Q: A histidine on the target, GLIPR1-like protein 1, reaches from a helix to hydrogen-bond with the backbone of a 79-residue minibinder.

The target sequence is MVYGNKLNFLWTLGFYLVASQTPTVPSIEDKKFIEDCVAAHNEMRRTVQPSAANMKYMSWDEGLAKTAKAWANKCKYQRKTCSEKPYQCHPTFKYVGENIWLGGSYQFKPEFAIGLWCNEKMIYNYSTLHCSKACGHYTQVVWADSYKVGCAMAICPQLQGAATAIFVCDYGPL

The starting binder is EKLKKEDFEKKGIKVIPHEDPDSFEFFFEKDGIFYNVDVTNGVYVTLNILKDRIAFQKVFKAKTVEELEEKIEEFEKKI

Here is the predicted structure of the unmutated complex.
């Protein structure tokens, strides 16, 4: 009679170990990362309801991405402090907008974080610009006057345990 | 025992079904904070809390609405 070994395998039923699932942190110069961030933002901006004739196409800004990376690397549960004073976050944008995501690194893709931020649209009335207090992520993504974005990711195990990631996007103009 | 769409629909919550019949998600707002609850296989919860330009995500198991509520409250205290 065979003992015990097959029962230990049931413990892993819902969790699949495949080769090298260690998350990588994309560089802020990585073309695919940049394209994924920009495309996800512009898809949300294109599909706002009701349509916005004045919606600017959003493109990458290296200065915003560097600021996002510097803040992401601090691994904090808070918004960056440079956004409170003019030109502290960017040399040409007086103030910058910011969205932050914290979660598990193995589930991270830019479009998931950006889509999650935009789920706030479920309670947002765009035609009246009215929302309860919970729409700041969505309104920043679809802010018609913001035409620059820069994003970065860092791994932050000290925040919520091993493999915690932070994803930060900065926007200009605010 | 599993979380079911009906447990939330009878509370007036709009539930969004996924392809798997035991998987679904819903959204709500409380005190100016936006919540997304994504349930997989009736027991695996991905909780997203969107507060002050930060989206906080936590993954956990919950089999009952009461257990779900307790774990949401526990995580709220940490953020």
């Amino acid at each position: 009679m065979v003992y015990g070994n097959k029962l230990n395998f049931l413990w892993t039923l819902g969790f699949y170990l495949v080769a090298s699932q260690t998350p990588t942190v994309p560089s802020i110069e990585d073309k695919k990362f940049i394209e994924d961030c920009v495309a996800a933002h512009n898809e949300m901006r294109r599909t706002v309801q009701p349509s916005a004739a004045n919606m600017k196409y959003m493109s990458w800004d290296e200065g915003l991405a560097k600021t996002a990376k510097a803040w992401a690397n601090k691994c904090k549960y808070q918004r960056k402090t440079c956004s409170e004073k003019p030109y502290q976050c960017h040399p040409t944008f007086k103030y910058v907008g910011e969205n932050i995501w914290l979660g598990g690194s193995y589930q991270f893709k830019p479009e998931f974080a950006i889509g999650l931020w935009c789920n706030e649209k479920m309670i947002y009335n765009y035609s009246t610009l009215h929302c309860s207090k919970a729409c700041g992520h969505y309104t920043q993504v679809v802010w018609a006057d913001s035409y620059k974005v820069g994003c970065a990711m860092a791994i932050c195990p000290q925040l919520q345990g091993a493999a915690t990631a932070i994803f930060v996007c900065d926007y200009g103009p605010l | 025992e599993k979380l079911k769409k009906e447990d939330f629909e009878k509370k007036g919550i709009k539930v969004i079904p996924h392809e798997d019949p035991d998987s679904f998600e819903f959204f709500f707002e409380k005190d100016g904070i936006f919540y997304n609850v994504d349930v997989t296989n009736g027991v695996y919860v991905t909780l997203n809390i969107l507060k002050d330009r930060i989206a906080f995500q936590k993954v956990f198991k919950a089999k009952t609405v009461e257990e779900l509520e307790e774990k949401i409250e526990e995580f709220e205290k940490k953020i």

How do the two meet around that histidine?

A: Every structure and binding effect here is a computational prediction, with no experimental measurement behind it. The histidine, target H137, bonds to the backbone of binder R53 and I54. Binder residues 53 to 57 pair with the target strand carrying I100 and L102, while binder F27, F34 and L50 rest against the target helix running from L116 to I123.

Q: What does I54V do to the binder?

A: It is predicted to impair binding. Binder I54 nestles against target Y77, Q78 and I100, and with valine the complex cannot be placed reliably. Valine is one carbon smaller and probably fills that space less well. The starting sequence remains the working design.

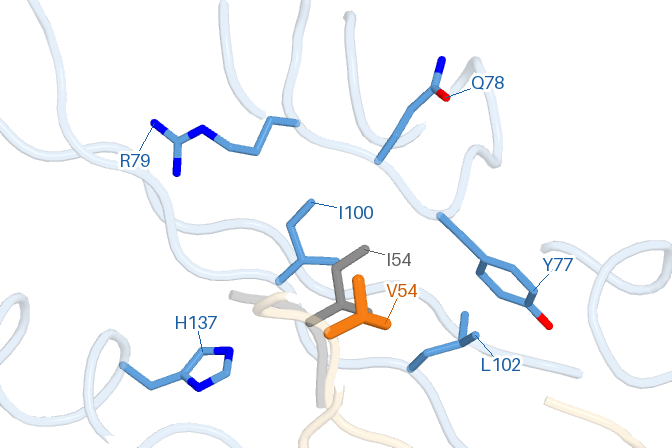
I54V near target Y77, Q78 and I100, with the old side chain gray, the new one orange and target residues blue. In every panel, a dashed line is a polar contact in that particular model; a bond that most other predictions lack is treated as absent in the text.

Q: And the same substitution elsewhere, I33V?

A: Predicted affinity hardly changes. Binder I33 only grazes target A134, and valine makes no lasting contact, so there seems little to lose. The working design keeps I33.

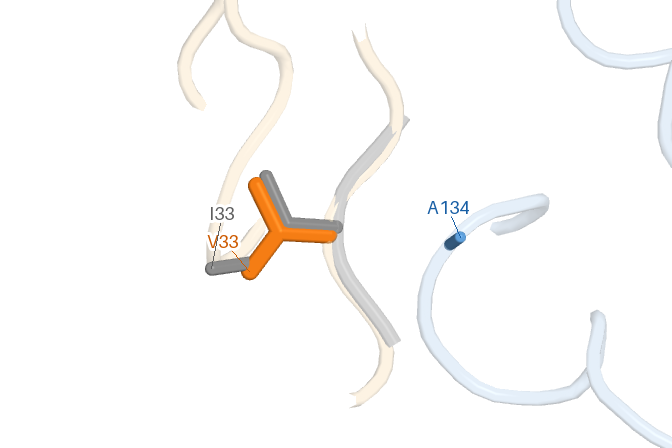
I33V beside target A134.

Q: What about K51Y?

A: Predicted binding is stronger, and Y51 enters the working design. The lysine brushes target H137, while the tyrosine lightly touches both K133 and H137. Next door, binder D52 gains a salt bridge to target R79. The benefit may come from removing a positive charge near target K133 and R79, or from repositioning the binder loop.

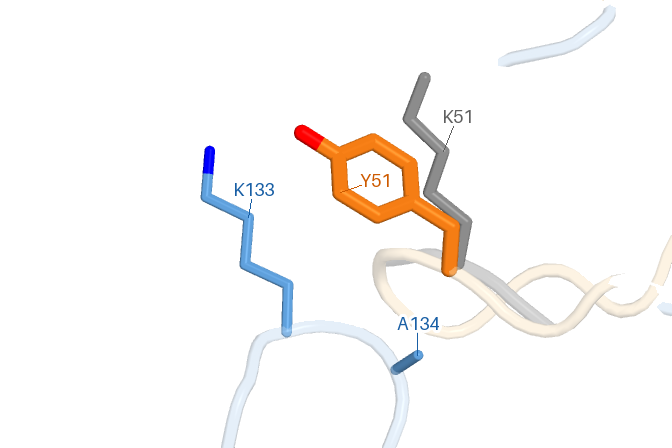
K51Y with target K133 and A134.

Q: How does L50I+F56W fare?

A: Predicted affinity decreases sharply, so both are dropped. Binder L50 lies against target L116, E120 and H137, and binder F56 against target Y77 and L102, but the new design has no dependable binding arrangement. Either isoleucine's branching near the backbone or tryptophan's larger ring could spoil the fit.

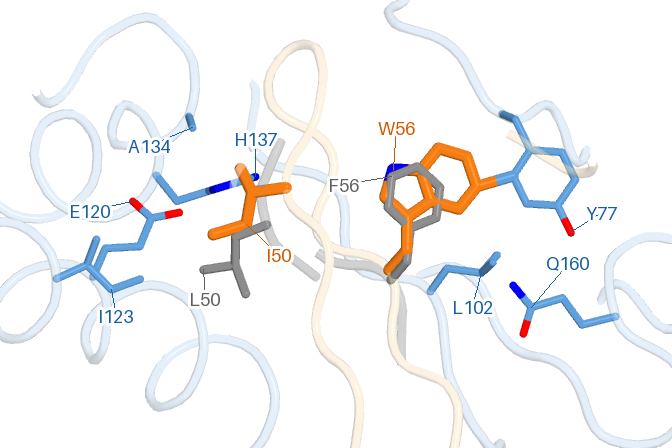
L50I+F56W with target Y77, L102, E120 and H137.

Q: What happens with A55S?

A: It is expected to enhance affinity and is carried forward. Serine retains alanine's backbone hydrogen bonds to target I100 and L102, and its hydroxyl adds bonds to target W117 and the I100 backbone. Alanine's contact with target W101 goes, and neighbouring contacts shift. A small polar group appears to satisfy partners here without disturbing the strand pairing.

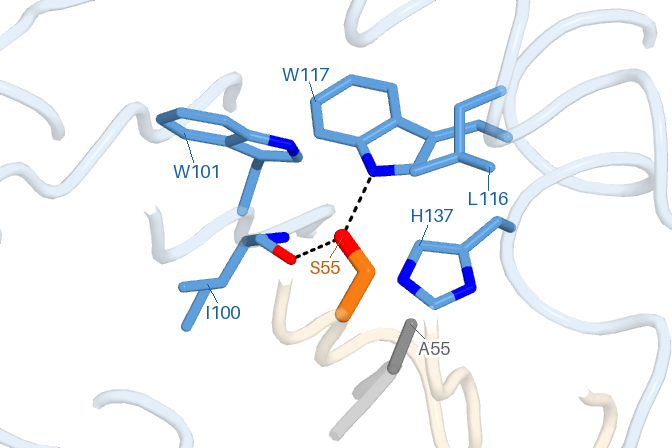
A55S among target I100, W101 and W117.

Q: Does H18E make a difference?

A: Predicted binding stays about level. The histidine, in a binder loop, has no consistent partner, whereas glutamate reaches target N5. That contact brings no evident advantage, and the working design is unchanged.

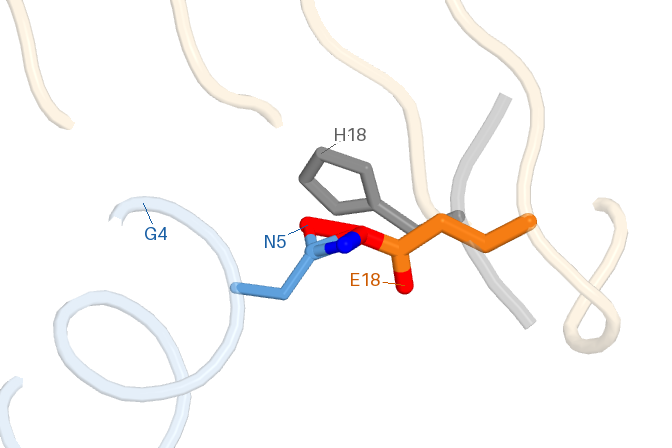
H18E near target G4 and N5.

Q: What comes of R53W+Q57W?

A: The pair is predicted to be very harmful and is set aside. Binder R53 contacts target R79, E98, G136 and Q140, hydrogen-bonding to Q140 and the G136 backbone. Binder Q57 leans on target W101 and pairs with the L102 backbone. With the tryptophans, no trustworthy placement emerges, perhaps because bulky rings crowd the ends of the paired segment.

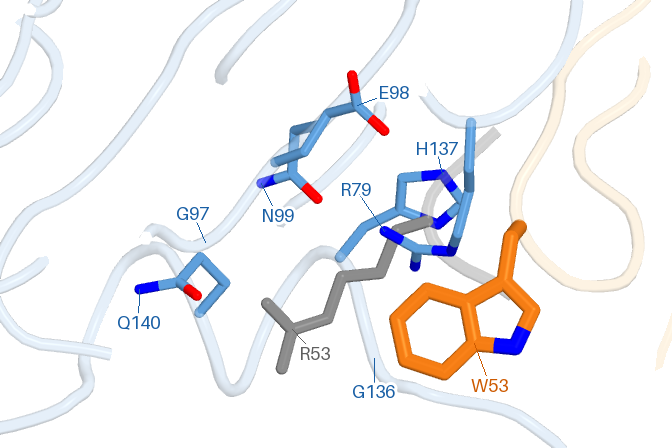
R53W, from R53W+Q57W, with target R79, E98, G136 and Q140.

Q: And R53W by itself?

A: Predicted binding is weaker, though the loss is smaller than for the pair. Tryptophan preserves the backbone bonds to target I100 and H137 but settles against Y77, Q78 and R79, giving up the bonds to G136 and Q140. Binder I54 also loses touch with target Q78 and R79. Arginine's polar reach seems to be worth its closeness to the positive target R79, and it stays.

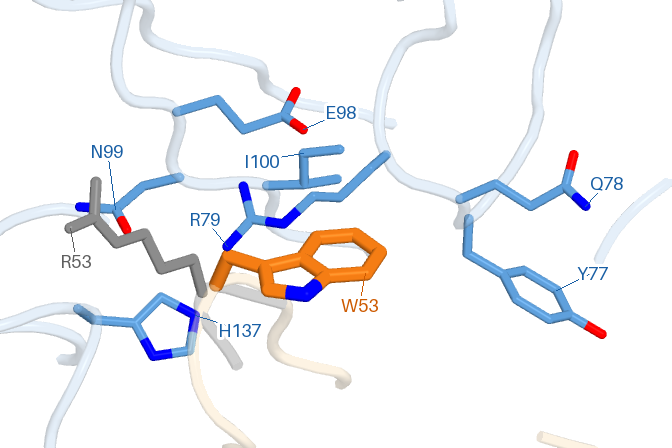
R53W with target Y77, Q78, R79 and I100.

Q: What does T40G do?

A: It is predicted to be harmless, with no gain either. Neither threonine nor glycine holds a persistent target contact from this binder strand position in these designs, and T40 is retained.

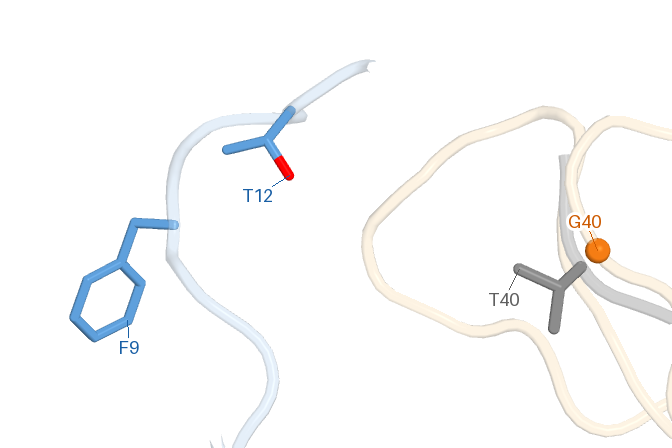
T40G near target F9 and T12.

Q: How about F27A+F34N?

A: Together they are expected to reduce affinity. Binder F27 covers target N119 and M122, and binder F34 covers target N119, E120 and I123. Both replacements touch target I123, and the asparagine bonds to the A134 backbone, but that apparently fails to make up for the lost coverage of the helix. Both phenylalanines stay.

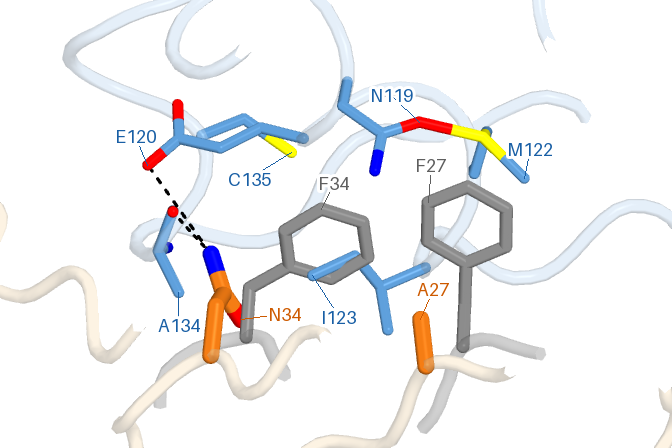
F27A+F34N with target N119, E120, M122, I123 and A134.

Q: What is the effect of K78W?

A: Predicted affinity is much the same. K78, on the binder's second helix, touches target G161 and bonds through its backbone to Q160, while tryptophan merely skims target Y77 and Q160. These contacts seem to count for little, and the substitution is not kept.

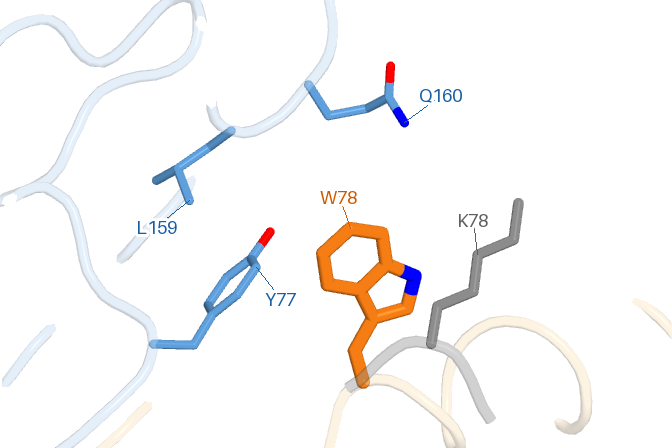
K78W near target Y77, L159 and Q160, with the old binder laid onto the new pose.

Q: And S55G+F56Y?

A: This design is predicted to impair binding severely and is discarded. Glycine maintains the strand pairing but loses serine's side-chain bonds to target W117 and I100, and it makes a backbone more flexible. Tyrosine meets target Y77 and L102 as phenylalanine does. The contacts point toward the glycine, although a cost from the tyrosine hydroxyl cannot be excluded.

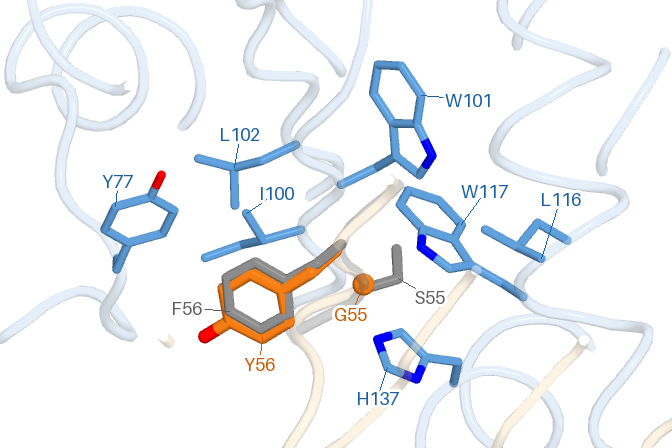
S55G+F56Y with target Y77, I100, L102 and W117.

Q: What about H18E+E29V?

A: Predicted affinity increases, and both join the working design. Binder E18 has no stable contact here, and position 29 touches target I123 before and after, so the contacts alone do not explain the gain. Valine is plausibly a better neighbour than a carboxylate for that hydrophobic side chain. H18E alone is neutral, which suggests a role for E29V, but the two may act together.

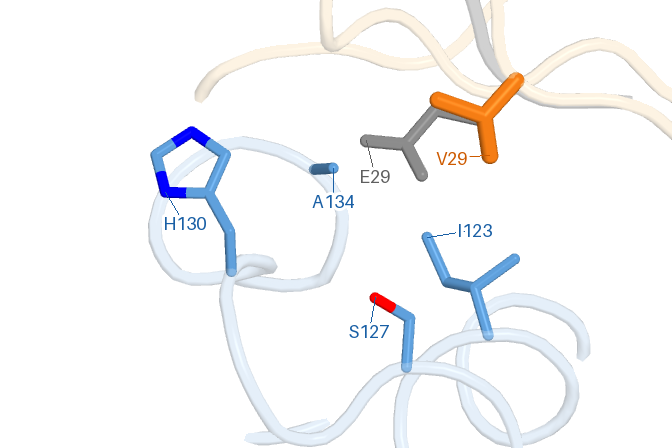
E29V, from H18E+E29V, with target I123, S127 and H130.

Q: How does Y51F+S55G turn out?

A: Predicted binding is far weaker, so neither is adopted. The binder shifts on the target, binder positions 51 and 52 let go of target K133, and the serine hydroxyl's bonds to target W117 and I100 disappear again. Two large losses sharing S55G suggest that the serine matters, though neither design isolates it.

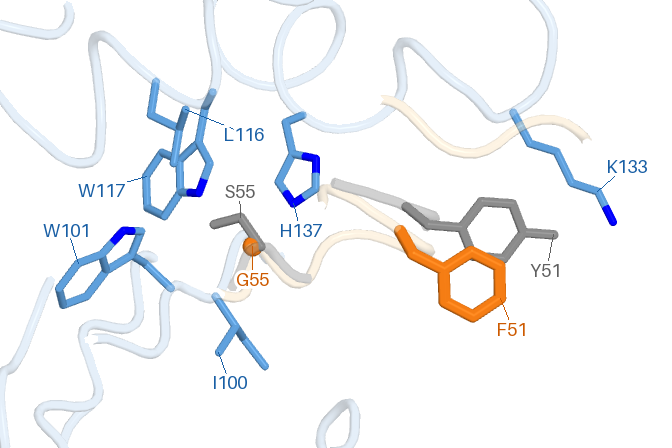
Y51F+S55G with target I100, W117, K133 and H137.

Q: What does S55E do?

A: It is expected to reduce affinity greatly. Serine fits between the target strand and W117, bonding to both, whereas glutamate leaves the binder without a credible placement. A longer, charged side chain is probably hard to bury there. The working design keeps S55.

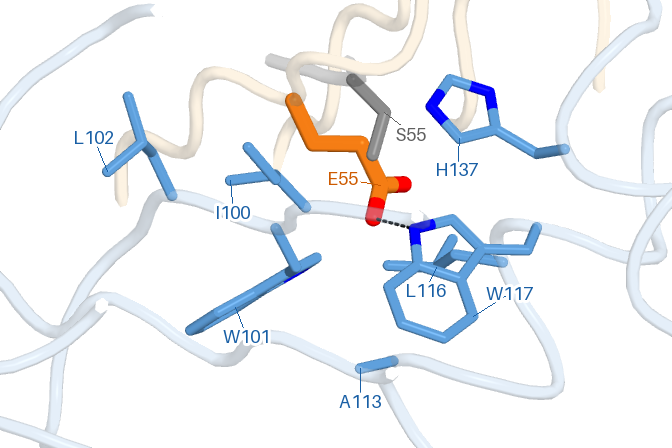
S55E among target I100, W101, L116 and W117.

Q: And F34L?

A: It is predicted to be harmless. Leucine still meets target E120 and I123 but no longer N119, and binder R53 loses its bond to target G136. A sizeable hydrophobic side chain seems sufficient at 34, with or without a ring. As nothing is gained, F34 remains.

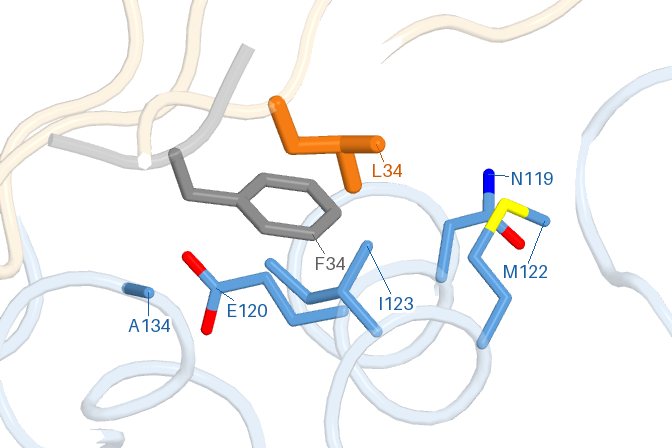
F34L with target N119, E120 and I123.

Q: What happens with N36M?

A: This substitution is predicted to be helpful and becomes part of the working design. Asparagine has no regular partner, while methionine reaches target V2 and M122, probably extending the hydrophobic patch. Binder E25 and D38 also gain hydrogen bonds to target N5 and N8 respectively, although binder L50 loses contact with target W117.

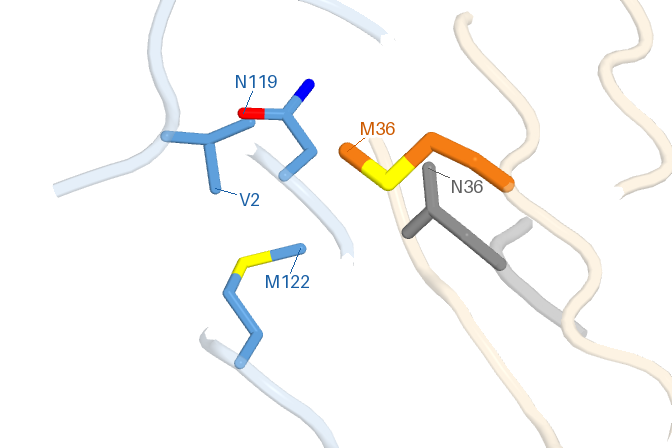
N36M with target V2, N119 and M122.

Q: How about F34I+L50R?

A: Predicted affinity decreases steeply, and the pair is rejected. Arginine forms a salt bridge with target E120 and hydrogen bonds to N119 and the L116 backbone, but gives up leucine's packing against L116. Isoleucine touches target I123 and A134 while losing N119 and E120. Binder V29 and M36 also part from target I123 and M122 respectively. Burying a charge and disturbing this packing may cost more than the new bonds return, though the two substitutions cannot be separated.

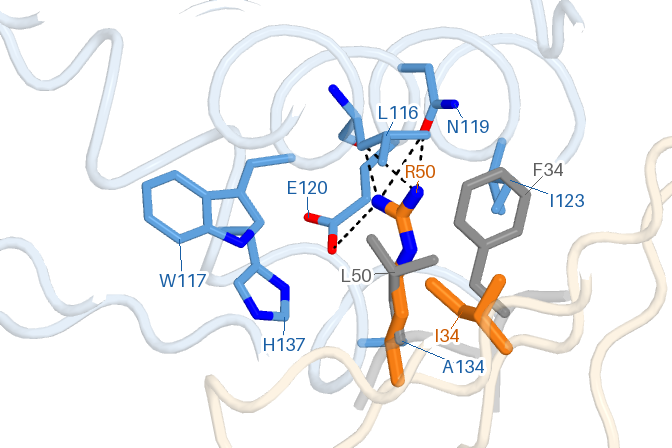
F34I+L50R with target L116, N119, E120 and I123.

Q: Which design comes out best overall?

A: The one carrying H18E+E29V+N36M+K51Y+A55S. Its predicted binding is far stronger than that of the start, and its interface is modelled with confidence.

Its sequence is EKLKKEDFEKKGIKVIPEEDPDSFEFFFVKDGIFYMVDVTNGVYVTLNILYDRISFQKVFKAKTVEELEEKIEEFEKKI

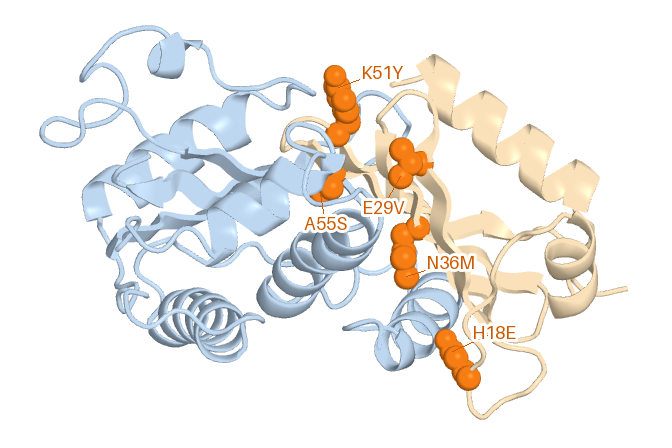
The whole final complex, with the target pale blue, the binder pale orange and side chains that differ from the start as orange spheres.

Q: So what does this target want from a binder?

A: The predictions favor a strand that pairs with the backbone of target I100 and L102. Along that binder segment, they favor arginine at 53 to reach target G136 and Q140, isoleucine at 54 against target Y77 and I100, and a small hydroxyl at 55 for target W117. Binder F56 covers target Y77 and L102, and tyrosine is preferred to lysine at 51.

They also favor a hydrophobic face against the target helix from L116 to I123, built from binder F27, V29, M36, L50 and either phenylalanine or leucine at 34.

They argue against shortening binder 54 to valine, or placing tryptophan at 53 or glutamate at 55. With less certainty, because the evidence comes from paired substitutions, they also disfavor glycine at 55, replacing L50 or F56, and trading the hydrophobic face for small or polar side chains, even ones that add hydrogen bonds.